The starting design was a nanobody directed at the addiction module toxin RelE from the Microgenomates group. All structures and effects here are computed: each verdict came from a predicted complex, with no binding experiment behind it.

Target: MFRISISPEAKSQLKSIKKRHQNAIKIVIDDLKENPYLGKPLGRELTGKYSYRVGIYRIIYKINKKDKTVQILTAGHRSSVYN

Starting nanobody: QVQLQESGGGLVQAGGSLRLSCAASERTSSRYNMGWFRQGPGKEREFAAAIFGSRGSTYYADSVKGRFTISRDNDKNTVYLQMNSLKPDDTAVYYCAAGLGYFGPYKDLGSEPDYWGQGTQVTVSS

The two are predicted to dock like this:
């Protein structure tokens, strides 16, 4: 099982999200701990990162295989997470 | 491409039970979230239950919590919905659904499954 690391940016973004939507995102993050390859690998300037869809939100993360850590980089509205 | 086929619908008296099955055309066990939606007469399709891929964690709409149980058999690529204590309000077409992303009860979240079955009718008489 992987550990979860949440960036300061992602923590801030999560706090601004409705609590019921945070519940959905928490379910996804728990699932990523067991299998972090569930997300879509990203390309171009985001190569090495993954995206998991939660409706209008996206969870953008990296996988550190050596440390067995999923690094949550952003967790916000799909229109803002790729900036 | 995932194809989903529901079965087990029918007519049942209030207070009764039914078990729905959903066979998937491909292995879906570890990668796909699977679930059930339903659409009653004159209503929008609404979330009923889901089972999430890697853990088998289950999630239910408030209206069915405690009465419905979702489960999966990974060897058969099949998801089940056990429906107990059925009420006339449970009358609906029940759709099996699958997706690589989250889906659930929050309509304002905008989440939707990627694949749908054709539906199976459940009718609960009073």
């Amino acid at each position: 099982m992987f550990r979860i690391s949440i960036s300061p940016e992602a923590k801030s973004q999560l706090k601004s999200i409705k609590k019921r939507h945070q519940n959905a995102i928490k379910i996804v993050i728990d699932d990523l701990k067991e299998n972090p390859y569930l997300g879509k690998p990203l390309g171009r300037e985001l190569t090495g990162k993954y995206s998991y869809r939660v409706g209008i939100y996206r969870i953008i993360y990296k996988i550190n295989k050596k440390d067995k850590t999923v690094q949550i980089l952003t967790a916000g509205h799909r229109s803002s997470v790729y900036n | 491409q995932v194809q989903l086929q529901e079965s087990g619908g029918g007519l049942v008296q209030a207070g009764g039970s039914l078990r729905l099955s959903c066979a998937a055309s491909e292995r879906t066990s570890s990668r796909y979230n699977m679930g059930w939606f339903r659409q009653g007469p004159g209503k929008e399709r609404e979330f009923a239950a889901a089972i999430f891929g890697s853990r088998g964690s289950t999630y239910y709409a408030d209206s069915v919590k405690g009465r419905f149980t979702i489960s999966r058999d990974n060897d058969k690529n099949t998801v089940y919905l056990q429906m107990n204590s059925l009420k006339p309000d449970d009358t609906a077409v029940y759709y099996c659904a699958a997706g690589l992303g989250y889906f659930g009860p929050y309509k304002d979240l905008g989440s939707e499954p990627d694949y749908w079955g054709q539906g199976t009718q459940v009718t609960v008489s009073s």

Numbering runs sequentially along each chain, without an antibody scheme. The nanobody sat across a target helix and the neighbouring strand. CDR3 reached both, along with the basic target residues K18, R20 and R53. CDR2 met target I27 and the acidic D30, D31 and E34, while CDR1 touched target Y52. Each step mutated the current lead, the best design up to that point.

## Step 1: L109F

CDR3 residue L109 packed against target H21, V54 and Y57, and its backbone hydrogen-bonded to that of I56. When L109F was applied, predicted contact with the target weakened sharply. No reliable pose emerged, perhaps because the rigid ring did not fit where leucine had.

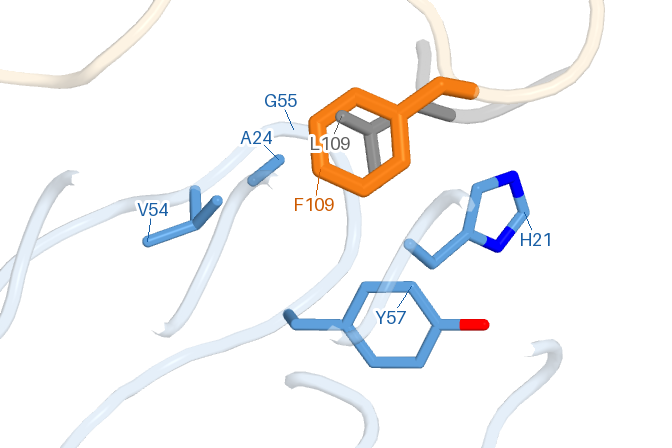
L109F beside target H21, V54 and Y57, with the old side chain gray, the new one orange and target residues blue. Each close-up shows one of several predicted models, with close polar atoms joined by dashes; a bond that most other predictions lack is treated as absent in the text.

## Step 2: S30P and Y102W

S30 in CDR1 grazed target L38. Y102 in CDR3 lay against target A24, V28 and V54 and shared a backbone hydrogen bond with R53. With S30P and Y102W in place, predicted binding rose, and this became the current lead. P30 packed against L38, while W102 kept the tyrosine's contacts and added I27. Either nonpolar contact could have helped.

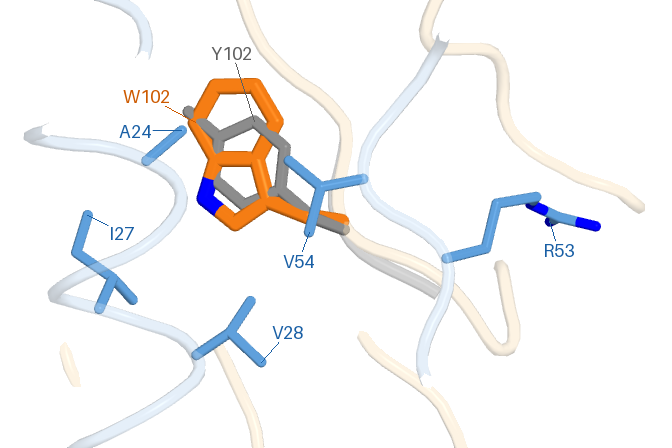
Y102W among target A24, I27, V28, R53 and V54.

## Step 3: W102Y

W102Y restored tyrosine where tryptophan had covered target A24, I27, V28 and V54 and bonded to the R53 backbone. The variant's predicted affinity climbed far above the current lead's, and it took over. Y102 held the same contacts, so these did not explain its advantage. The new lead differed from the start only by S30P, which credited the overall gain to proline, possibly through packing on target L38 or stiffening CDR1.

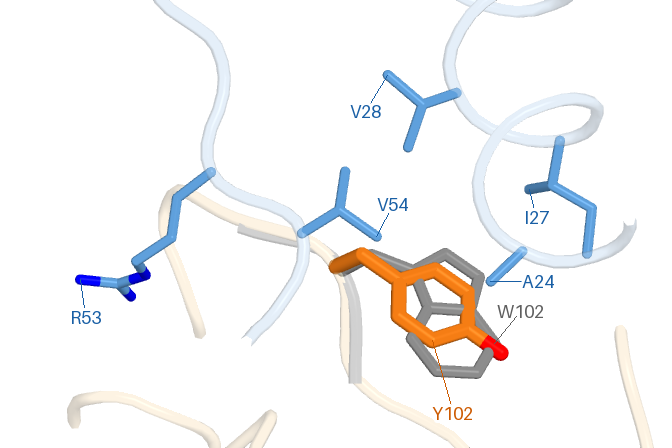
W102Y among target A24, I27, V28, R53 and V54.

## Step 4: G110S

G110 in CDR3 brushed target G55. When G110S was applied, modelled contact weakened greatly, leaving no dependable pose. The loop may have needed glycine's small size or backbone freedom next to L109.

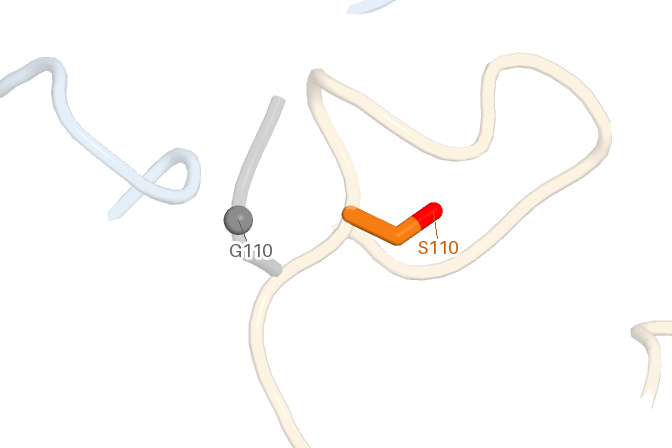
G110S laid onto the earlier pose, with no target residue close enough to draw.

## Step 5: F52D and R55T

In the current lead's CDR2, F52 rested on target I27, while R55 lay against D30 and formed a salt bridge with D31. With F52D and R55T in place, computed binding fell steeply, and the complex could not be placed with confidence. Losing a ring and a positive charge while adding an acid probably suited this partly greasy, partly acidic helix poorly.

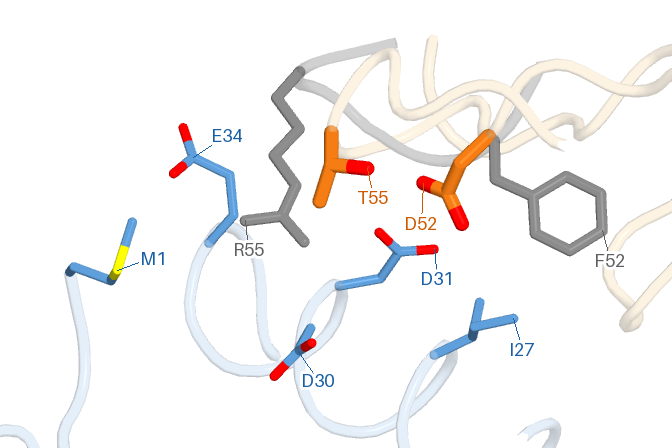
F52D and R55T near target I27, D30, D31 and E34.

## Step 6: D108L and E112Q

D108L and E112Q each removed an acid from CDR3. D108 had formed salt bridges with target K18 and R20 and a hydrogen bond with H21, whereas E112 only skimmed R53. Predicted affinity sank far below the current lead's. L108 packed on target V54, binder L109 lost that contact, and Q112 had no stable partner. The broken salt bridges were the likelier cause, though neither mutation was tested alone.

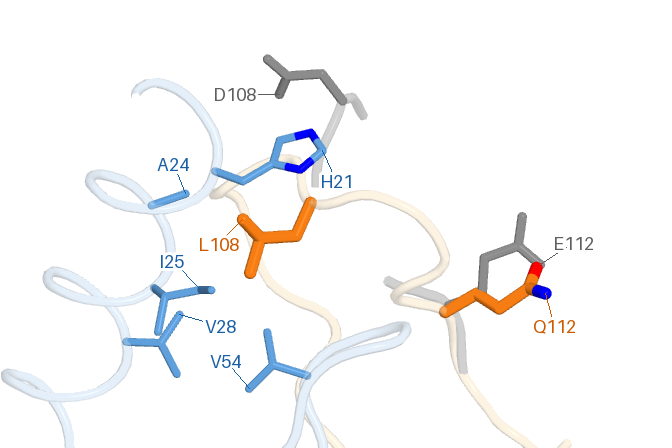
D108L and E112Q near target H21, A24, V28 and V54, with the old binder laid onto the new pose.

## Step 7: Y102V

Binder Y102 spanned target A24, I27, V28 and V54 and bonded to the R53 backbone. When Y102V was applied, predicted contact weakened drastically. No credible pose remained, suggesting that valine, although hydrophobic, was too short to bridge helix and strand.

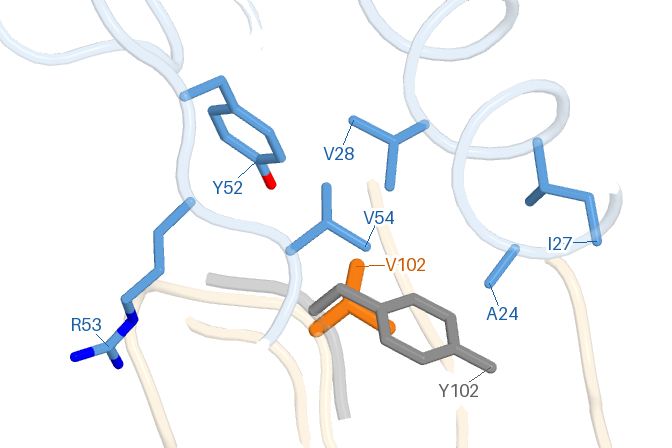
Y102V near target A24, I27, V28 and V54.

## Step 8: Y102D

Y102D put an acid in place of the ring covering that same nonpolar patch. With it in place, modelled binding dropped heavily, and the pose became uncertain. Aspartate probably lacked the necessary reach, and its charge would be costly to bury.

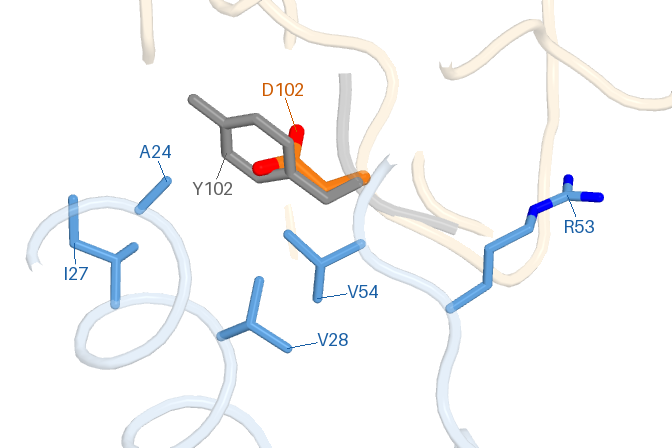
Y102D near target A24, I27, V28 and V54.

## Step 9: N33Q

N33 in CDR1 hydrogen-bonded to target Y52. The N33Q variant's expected affinity fell well short of the current lead's. Q33 found no lasting contact, binder F52 picked up target D31, and binder Y102 lost I27. The extra methylene apparently misplaced the amide and shifted nearby packing.

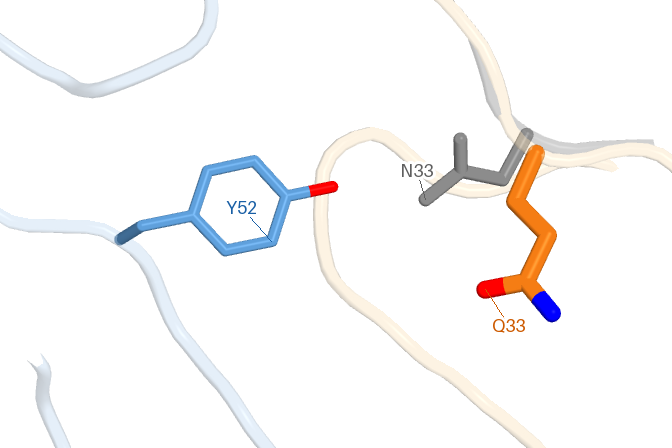
N33Q beside target Y52.

## Step 10: R55G and Y106R

Binder R55 engaged target D30 and D31, while Y106 in CDR3 leaned on R20 and A24. When R55G and Y106R were applied, computed contact weakened severely, with no trustworthy pose. Glycine could form no salt bridge, and the new arginine may have been repelled by target R20. Their separate effects were unresolved.

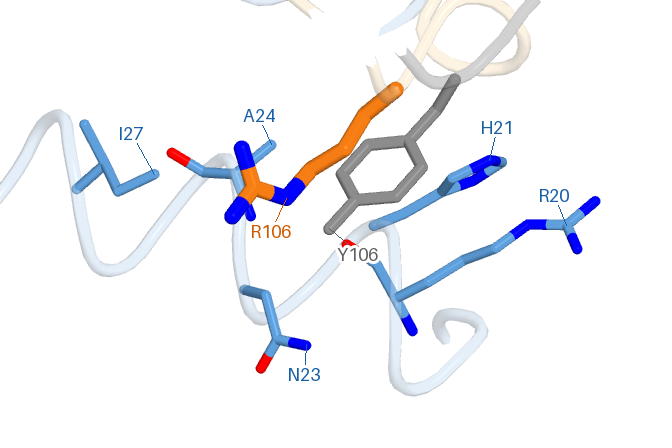
Y106R near target R20, H21 and A24, with the variant laid onto the earlier pose.

## Step 11: G101R and S111G

In CDR3, G101 lightly touched target Y52 and R53, and S111 grazed G55. With G101R and S111G in place, predicted binding fell a long way, and no convincing pose was found. Arginine may have crowded or repelled target R53, or the new glycine may have loosened the loop.

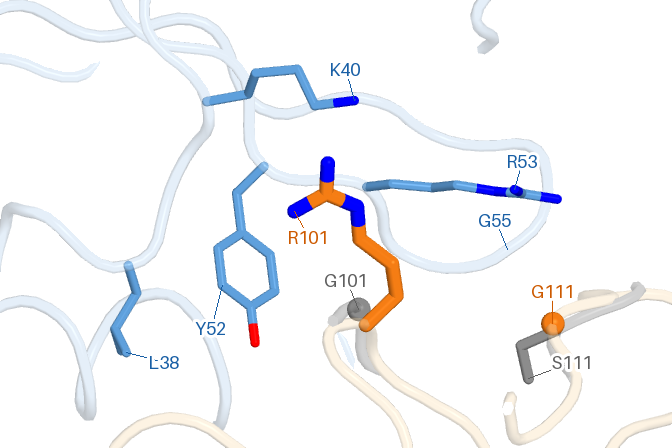
G101R and S111G near target Y52, R53 and G55.

## Step 12: R55Y and G110V

R55Y replaced the binder's partner for target D30 and D31, and G110V added a branched side chain near target G55. The variant's modelled affinity sank far below the current lead's, and its placement was unreliable. Tyrosine could not supply the charge, and valine plausibly disturbed the loop as serine may have in step 4.

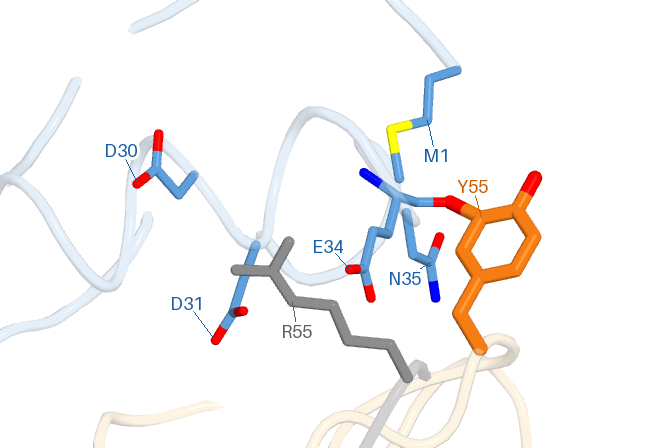
R55Y near target D30, D31 and E34.

## Step 13: Y106F

Y106F removed only the hydroxyl from the ring lying on target R20 and A24. When it was applied, predicted contact weakened markedly. F106 kept R20 but lost A24. The hydroxyl may have helped orient the ring, although no hydrogen bond to the target was seen, and the contacts hardly explained so large a loss.

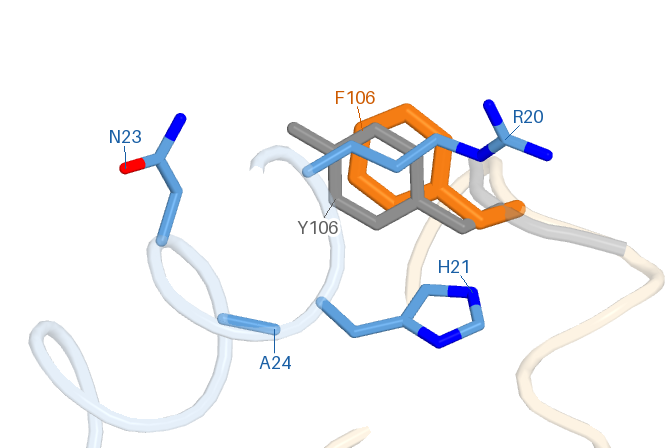
Y106F beside target R20, H21, N23 and A24.

## Step 14: S57G and Y106Q

S57 in CDR2 brushed target D31, and binder Y106 rested on R20 and A24. With S57G and Y106Q in place, computed binding fell sharply. G57 made no consistent contact, and Q106 retained only R20. A flexible amide was probably a poor substitute for tyrosine, though the glycine may also have contributed.

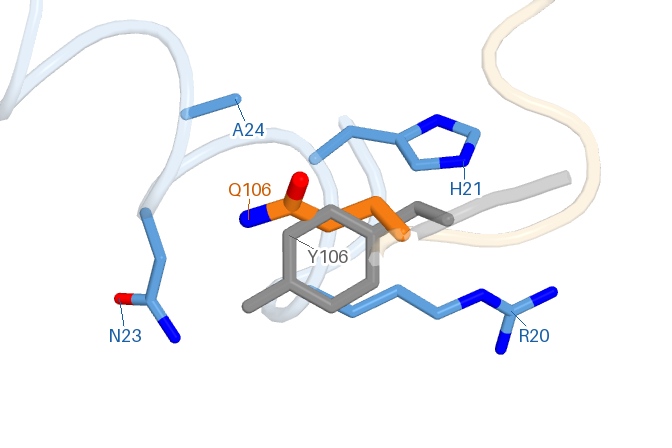
Y106Q beside target R20, H21, N23 and A24.

## Step 15: Y106F and G110D

This step paired Y106F, at the ring touching target R20 and A24, with G110D, at the glycine skimming target G55. Expected affinity ended far below the current lead's. F106 kept both contacts and D110 packed on target I56, but binder L109 lost V54. Aspartate may have displaced its neighbour, yet Y106F had already fared badly alone. Keeping A24 did not rescue it.

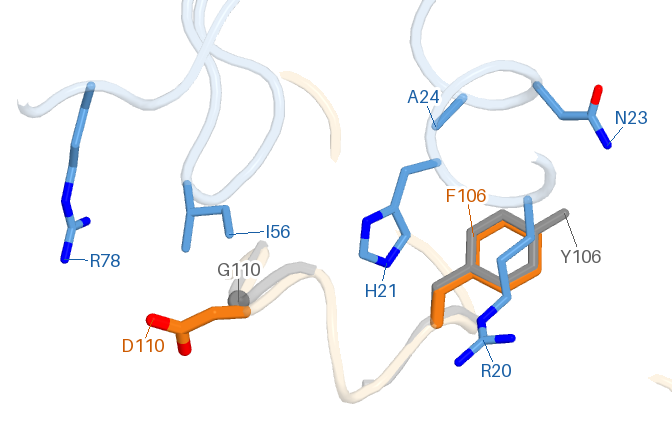
Y106F and G110D near target R20, A24 and I56.

## Step 16: Y102L and L109F

Binder Y102 covered target A24, I27, V28 and V54, while L109 met H21, V54 and Y57. When Y102L and L109F were applied, modelled contact weakened greatly, and no clear pose survived. Swapping aromatic and aliphatic shapes likely spoiled the fit around V54. L109F had been damaging alone in the starting design, so the cost of Y102L stayed unknown.

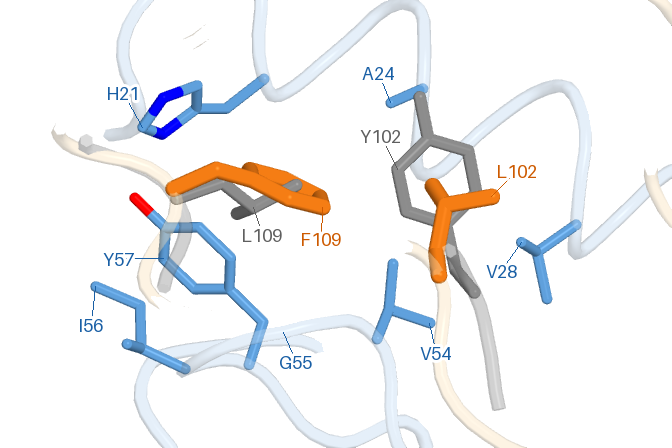
Y102L and L109F near target H21, A24, V28, V54 and Y57.

## Step 17: G53R and S57N

In CDR2, G53 and S57 each made glancing contact with target D31. With G53R and S57N in place, predicted binding dropped steeply. The new arginine packed on target L38, and N57 had no steady partner. Binder S54 gained contact with D31, and the hydrogen bond to target Y52 passed from binder N33 to the L100 backbone. The added bulk may have rearranged the interface without earning a salt bridge.

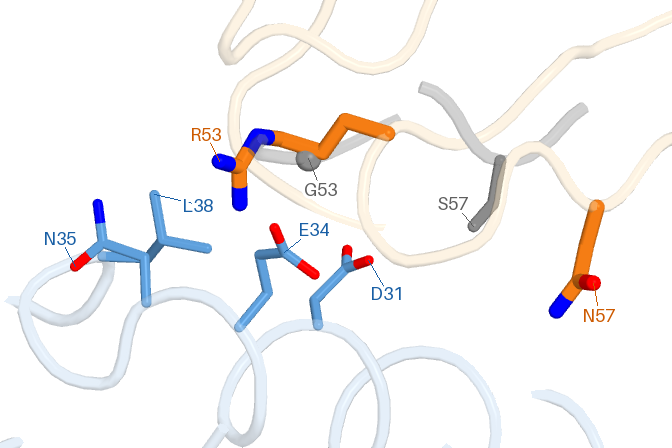
G53R and S57N near target D31, E34, N35 and L38.

## What the predictions favored

The best design came from step 3 and carried S30P as its only mutation. Its predicted binding was far better than the start's, with moderate confidence in the interface.

Final nanobody: QVQLQESGGGLVQAGGSLRLSCAASERTSPRYNMGWFRQGPGKEREFAAAIFGSRGSTYYADSVKGRFTISRDNDKNTVYLQMNSLKPDDTAVYYCAAGLGYFGPYKDLGSEPDYWGQGTQVTVSS

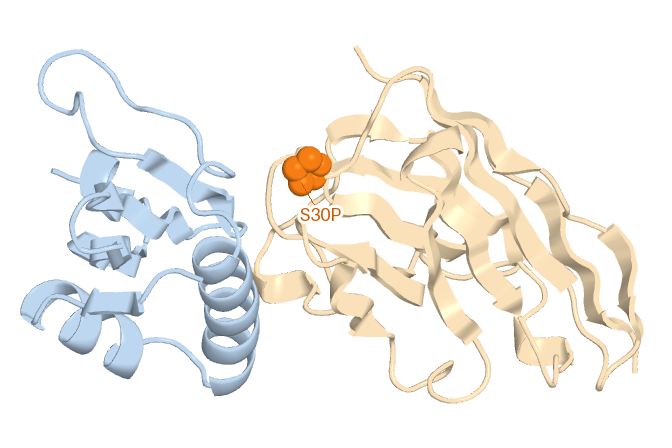
The final complex, with the target pale blue, the binder pale orange and the mutated P30 side chain as orange spheres.

The predictions favored tyrosine at binder position 102, spanning target A24, I27, V28 and V54, with L109 against H21, V54 and Y57. Both also made backbone hydrogen bonds to the target. Around them, the preferred binder residues were proline at 30 against target L38, the short amide N33 for target Y52, and tyrosine at 106 over target R20 and A24.

The favored design also matched charges, with binder R55 facing target D31, D108 facing K18 and R20, and D114 facing R53, while binder F52 and Y59 covered target I27. Support for these was less direct: F52, R55 and D108 changed only alongside other mutations, and Y59 and D114 were never varied.

The predictions argued against small, charged or oversized residues at binder 102, phenylalanine at 106 or 109, a longer amide at 33, and a side chain at G110. Paired mutations also counselled caution about removing the salt bridges or putting arginine at binder G53 or G101, even though those glycines hardly touched the target.